A protein surface made largely of loops, charged side chains and exposed backbone is a difficult thing to recognize. Water already satisfies its polar groups, and a binder must pay for every water molecule it displaces. The site considered here, on the bacterial phosphocarrier protein HPr, poses this problem to a nanobody.

The HPr sequence: MIRKKFVINAKYGVHLRPAVRIYEAIKDSRSKVEIKKDDNVVDARSTLGIITLNILPGDTIEIIVNGPDEQEVIERLTNLIEYQRLGEEDDN

The starting nanobody: EVQLVESGGGLVQAGGSLRLSCVASGITLDEDYRAWYRQPPGNERDWVATIRDGNPREADSVKGRFTVSRDNAKNTLYLQMNSLEPEDTATYYCWDPVQNIWGQGTLVTVSS

The structures and binding outcomes alike are computational predictions, and none has been measured by experiment. Residues are numbered sequentially along each chain, without an antibody scheme. Every swap is in the nanobody, and each variant is built on and compared with the baseline, the best design so far.

R57W replaces a CDR2 arginine that rests against HPr's P68 and hydrogen-bonds to its backbone. One would expect this variant to bind about as tightly as the baseline, which remains the starting design. The tryptophan finds no lasting contact, suggesting that the arginine's interactions are worth little here.

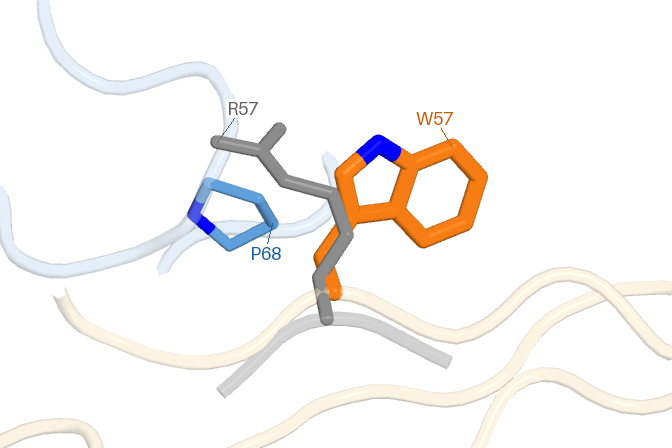
R57W beside HPr's P68, with the old side chain in gray, the new one in orange and the target in blue. The close-ups each come from a single predicted structure, whose polar contacts are dashed; only those that persist from model to model count as bonds in the text.

T50V+P97Q+N100H alters two marginal contacts, T50 with HPr's P68 and P97 with HPr's S29 and R45, along with N100, which hydrogen-bonds to HPr's D43 and lies against its R45. Under this variant, the interaction is predicted to be strongly disfavoured. The model gives no reliable placement on the target, and no single swap can be blamed.

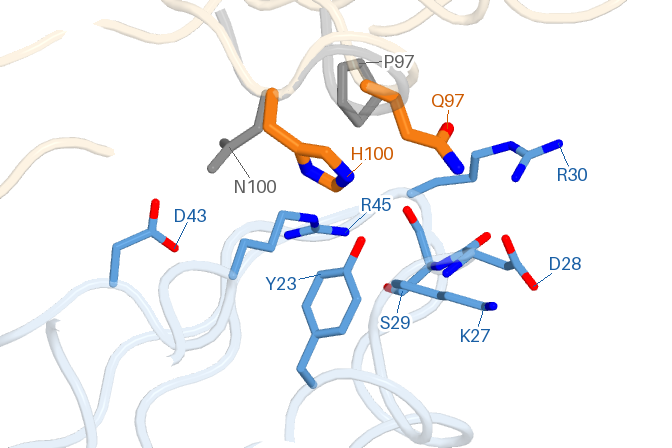
N100H and P97Q, overlaid on the baseline pose near HPr's S29, D43 and R45.

T50R+R52K+P97A changes the same two marginal positions and R52, which lies against HPr's R30 despite their shared positive charge. The variant's modelled affinity sinks far below the baseline's. Its binding geometry is uncertain, though extra positive charge near HPr's R30 could be a liability.

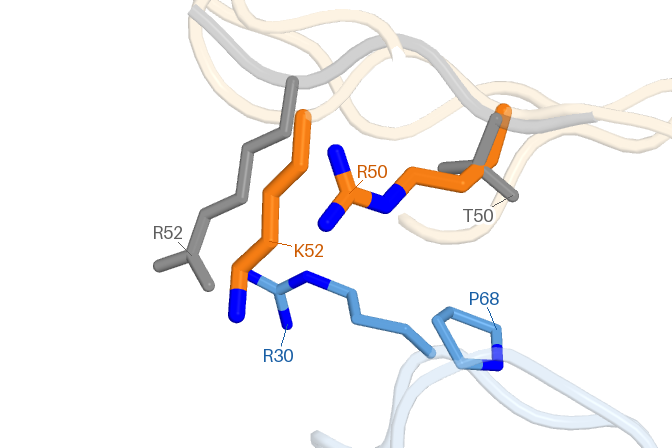
T50R and R52K, overlaid on the baseline pose near HPr's R30 and P68.

P97A alone replaces the CDR3 proline that grazes HPr's S29 and R45. The binder bearing it is expected to stick less well than the baseline, and it has no convincing docked position. Proline restricts backbone rotation, so its value may lie in shaping the loop.

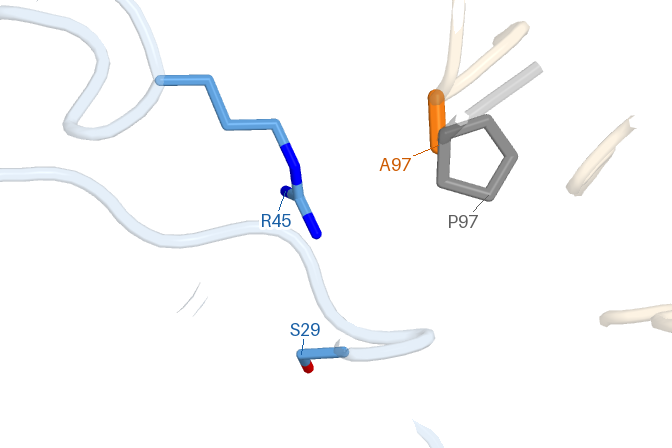
P97A beside HPr's S29 and R45.

Y33N+R57K+N100F changes three hydrogen-bonding residues: Y33 reaches the backbone of HPr's S29 while leaning on its R30, R57 reaches the backbone of its P68, and N100 reaches its D43. Predicted binding is severely impaired. No dependable complex emerges, perhaps because several polar contacts are disturbed at once.

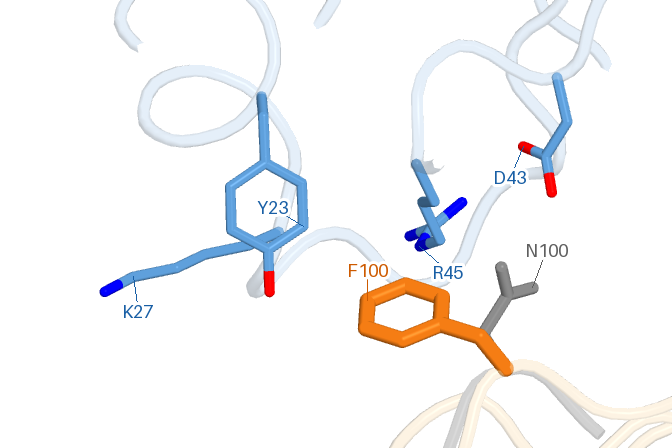
N100F, overlaid on the baseline pose near HPr's D43 and R45.

R34M replaces a CDR1 arginine with no persistent target contact. In its presence, computed binding appears diminished, and the nanobody's placement becomes uncertain. The contacts do not explain this result.

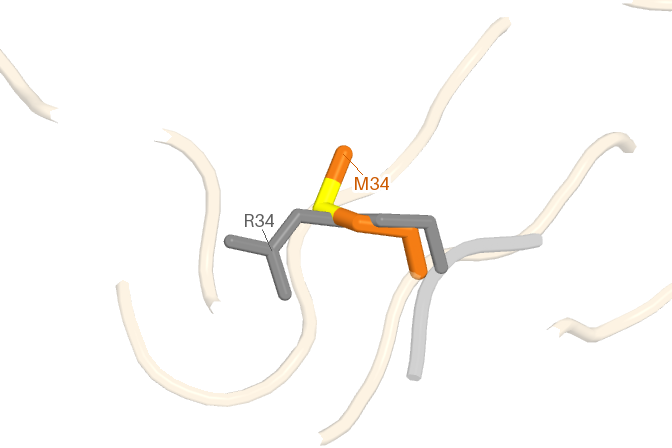
R34M, with no target residue close enough to be drawn.

N100R exchanges only the asparagine that meets HPr's D43 and R45. One would expect this variant to bind far more weakly than the baseline. No trustworthy arrangement is found. Although arginine could in principle pair with the aspartate, it may be too long for a spot that suits a small amide, and HPr's R45 may repel it.

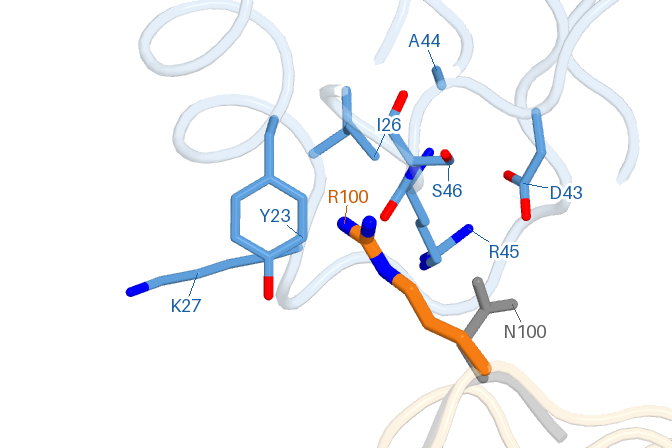
N100R, overlaid on the baseline pose near HPr's K27, D43 and R45.

T50I+P97T+N100P again changes the light contacts of T50 and P97, together with the bond from N100 to HPr's D43. The interaction is predicted to be disfavoured, with no well-defined complex. Proline cannot supply asparagine's side-chain hydrogen bond, but its effect cannot be separated from those of the other swaps.

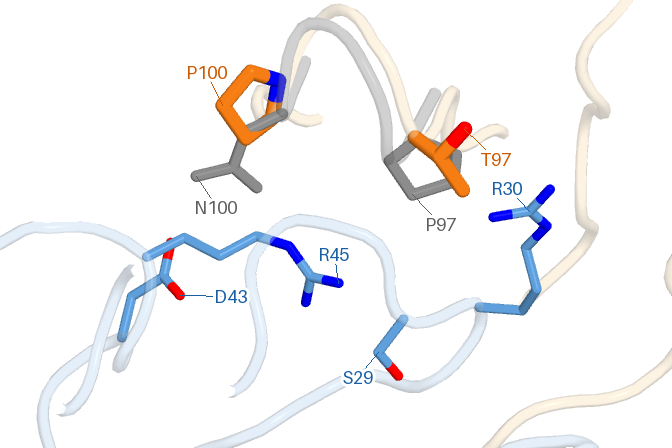
N100P and P97T, overlaid on the baseline pose near HPr's S29, D43 and R45.

P97L puts a larger side chain where proline brushes HPr's S29 and R45. The variant's predicted affinity falls far below the baseline's, and its orientation is unresolved. Since alanine and leucine both lose ground, the proline ring itself probably matters, with leucine's bulk perhaps an added burden.

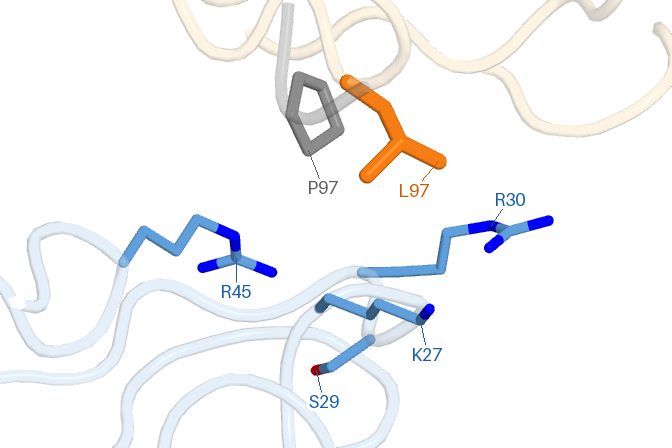
P97L, overlaid on the baseline pose near HPr's S29, R30 and R45.

T50S+R52N+R57L changes the CDR2 residues facing HPr's R30 and P68. The binder bearing these swaps is expected to stick much worse than the baseline, still the starting design. It cannot be placed with confidence, and the shorter side chains may cover too little of this patch.

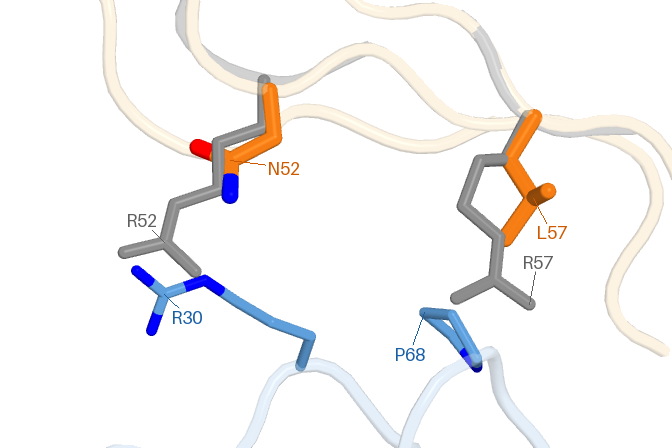
R52N and R57L, overlaid on the baseline pose near HPr's R30 and P68.

T50W+R57W+E58Y replaces the threonine that grazes HPr's P68, the arginine bonded to that proline's backbone, and a glutamate with no stable contact. Predicted binding is greatly improved, and this variant becomes the baseline. W50 lies against HPr's R30, S31 and P68, and W57 against its R30 and P68. Y58 makes no lasting contact, and the binder's Y33 no longer leans on HPr's R30. Broad indole rings suit both a proline ring and an arginine's flat end, which plausibly explains the gain. Because R57W alone changes little, W50 or the pair of tryptophans is the likely source, although a role for Y58 is not excluded.

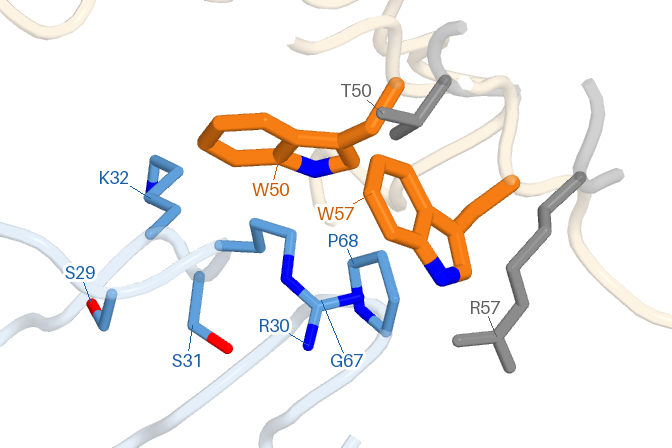
T50W and R57W beside HPr's R30, S31 and P68.

Y33D replaces a tyrosine that, in the new baseline, hydrogen-bonds to the backbone of HPr's K27. In its presence, modelled binding appears enhanced, and the swap is carried forward. The aspartate only brushes HPr's R30, so the benefit may be electrostatic, with a negative charge easing the close approach of that arginine and the binder's R52.

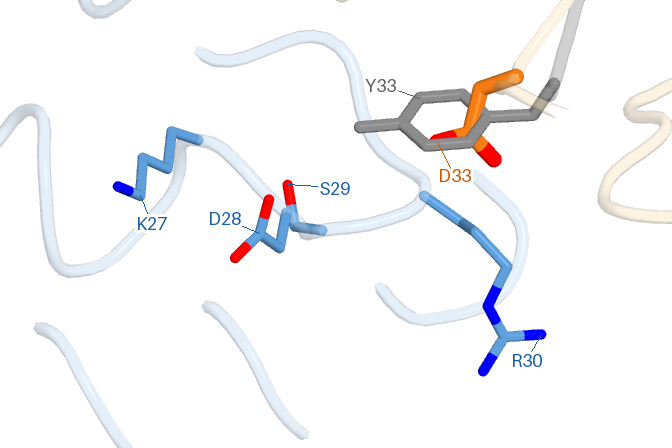
Y33D beside HPr's K27, D28, S29 and R30.

W95Q+P97V+N100Y changes CDR3, where W95 covers HPr's S31, K32 and R45, P97 grazes its R45, and N100 bonds to its D43. One would expect much weaker binding than the baseline's. No reliable complex forms in the model. Single swaps at positions 97 and 100 have already been costly, so the loss cannot be assigned to W95Q.

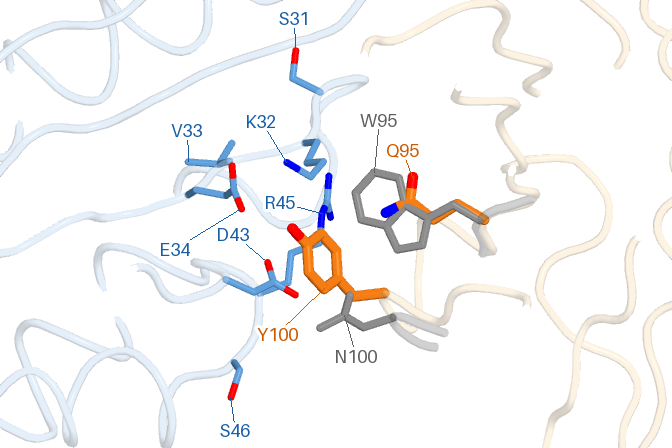
N100Y and W95Q, overlaid on the baseline pose near HPr's K32, D43 and R45.

L29V+W50T+P97T alters a leucine with no regular target contact, the tryptophan over HPr's R30, S31 and P68, and the proline beside its R45. The interaction is predicted to be strongly disfavoured. T50 reaches only HPr's P68, while V29 and T97 gain no contacts. The binder's R52 loses a hydrogen bond to the backbone of HPr's D28, and its E44 leaves HPr's M1 and nears HPr's like-charged E34. Reduced coverage at position 50 probably contributes, as may the missing proline.

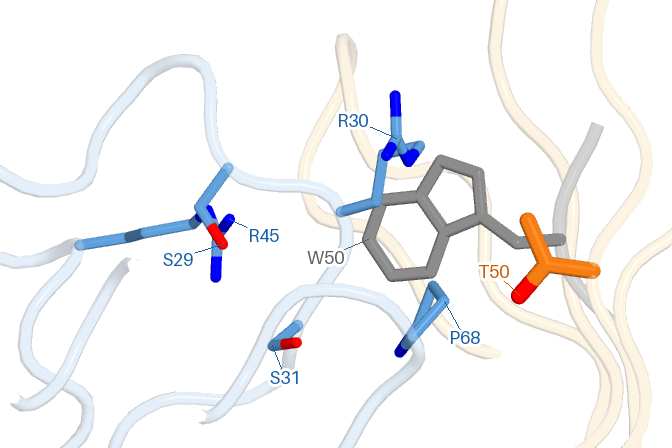
W50T beside HPr's R30, S31 and P68.

W50E changes that same tryptophan alone. The variant's computed affinity sinks far below the baseline's. Glutamate forms a salt bridge with HPr's R30 but gives up its S31 and P68. New backbone hydrogen bonds appear elsewhere, yet the binder's W47, R52 and W57 lose contacts with HPr's N66, D28 and R30, respectively. An exposed ion pair apparently cannot replace broad aromatic packing.

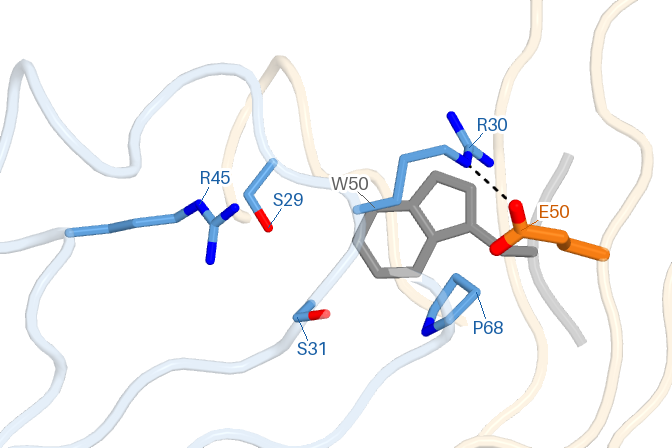
W50E beside HPr's R30, S31 and P68.

W57Y substitutes a smaller aromatic for the tryptophan on HPr's R30 and P68. This binder is expected to stick worse than the baseline. Tyrosine keeps both contacts and adds a hydrogen bond to HPr's R30, while the binder's R52 gains one to the backbone of HPr's S29. These additions do not explain the decline, which may reflect the smaller ring or the approach of the binder's E44 to HPr's E34.

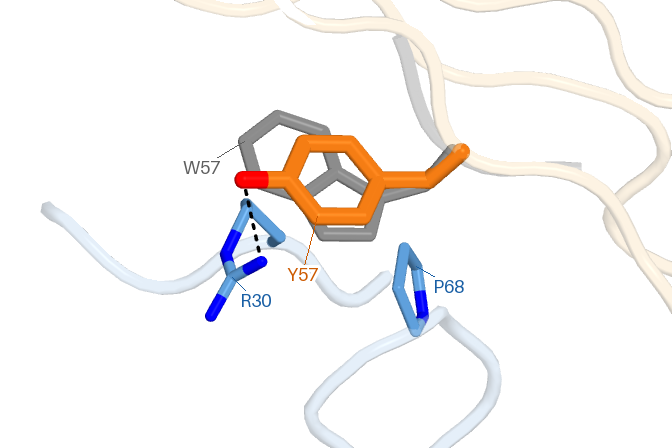
W57Y beside HPr's R30 and P68.

R52L replaces the arginine that bonds to the backbone of HPr's D28 and lies against its like-charged R30. Predicted binding is severely impaired. Leucine makes no sustained contact, suggesting that arginine's reach and hydrogen bonding outweigh any repulsion.

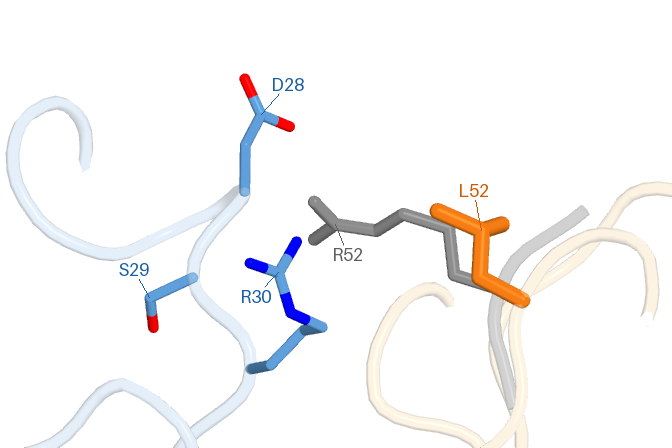
R52L beside HPr's D28, S29 and R30.

W95L replaces the tryptophan spanning HPr's S31, K32 and R45. In its presence, computed binding appears enhanced, and the swap joins the baseline. Leucine touches only HPr's K32, and the binder's N100 loses its bond to HPr's D43. However, the binder's Y37 shifts its packing from HPr's K32 to N66, its own R45 makes a backbone hydrogen bond to that asparagine, and its R52 gains one to the backbone of HPr's S29. The smaller side chain may let the surrounding surfaces settle together.

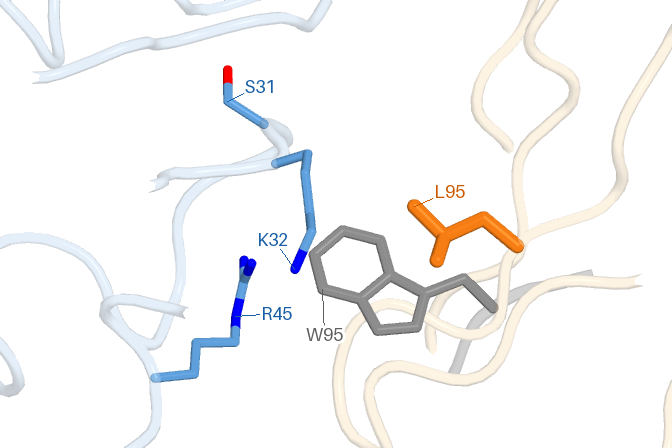
W95L beside HPr's S31, K32 and R45.

The best design overall carries Y33D+T50W+R57W+E58Y+W95L. Its interface is modelled with confidence, and it is predicted to bind far better than the starting nanobody.

Its sequence: EVQLVESGGGLVQAGGSLRLSCVASGITLDEDDRAWYRQPPGNERDWVAWIRDGNPWYADSVKGRFTVSRDNAKNTLYLQMNSLEPEDTATYYCLDPVQNIWGQGTLVTVSS

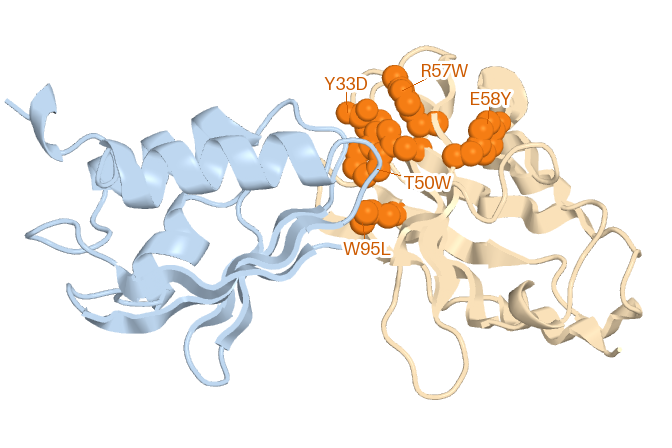
The whole final complex, with HPr in pale blue, the nanobody in pale orange and the side chains that differ from the start as orange spheres.

The predictions favour a binder that covers HPr's R30 and P68 with large aromatic rings, with tryptophan the best of those tried at binder positions 50 and 57. Beside them, position 52 is best kept as an arginine that reaches the backbone of HPr's D28 and S29, and position 33 does better with aspartate than tyrosine. In CDR3, they favour leucine at 95 against HPr's K32, proline at 97, and a small polar asparagine at 100 beside HPr's K32 and D43.

The framework supplies the rest of the interface, although no swap tests it. The binder's Y37, R45, D46 and W47 hydrogen-bond to HPr's N66, its E44 pairs with HPr's R3, and its W102 rests on HPr's K32. The models argue against shrinking the CDR2 aromatics for the sake of a salt bridge or hydrogen bond, removing an arginine merely because a like charge is nearby, and assuming that residues with little target contact, such as the binder's R34 and P97, are free to change.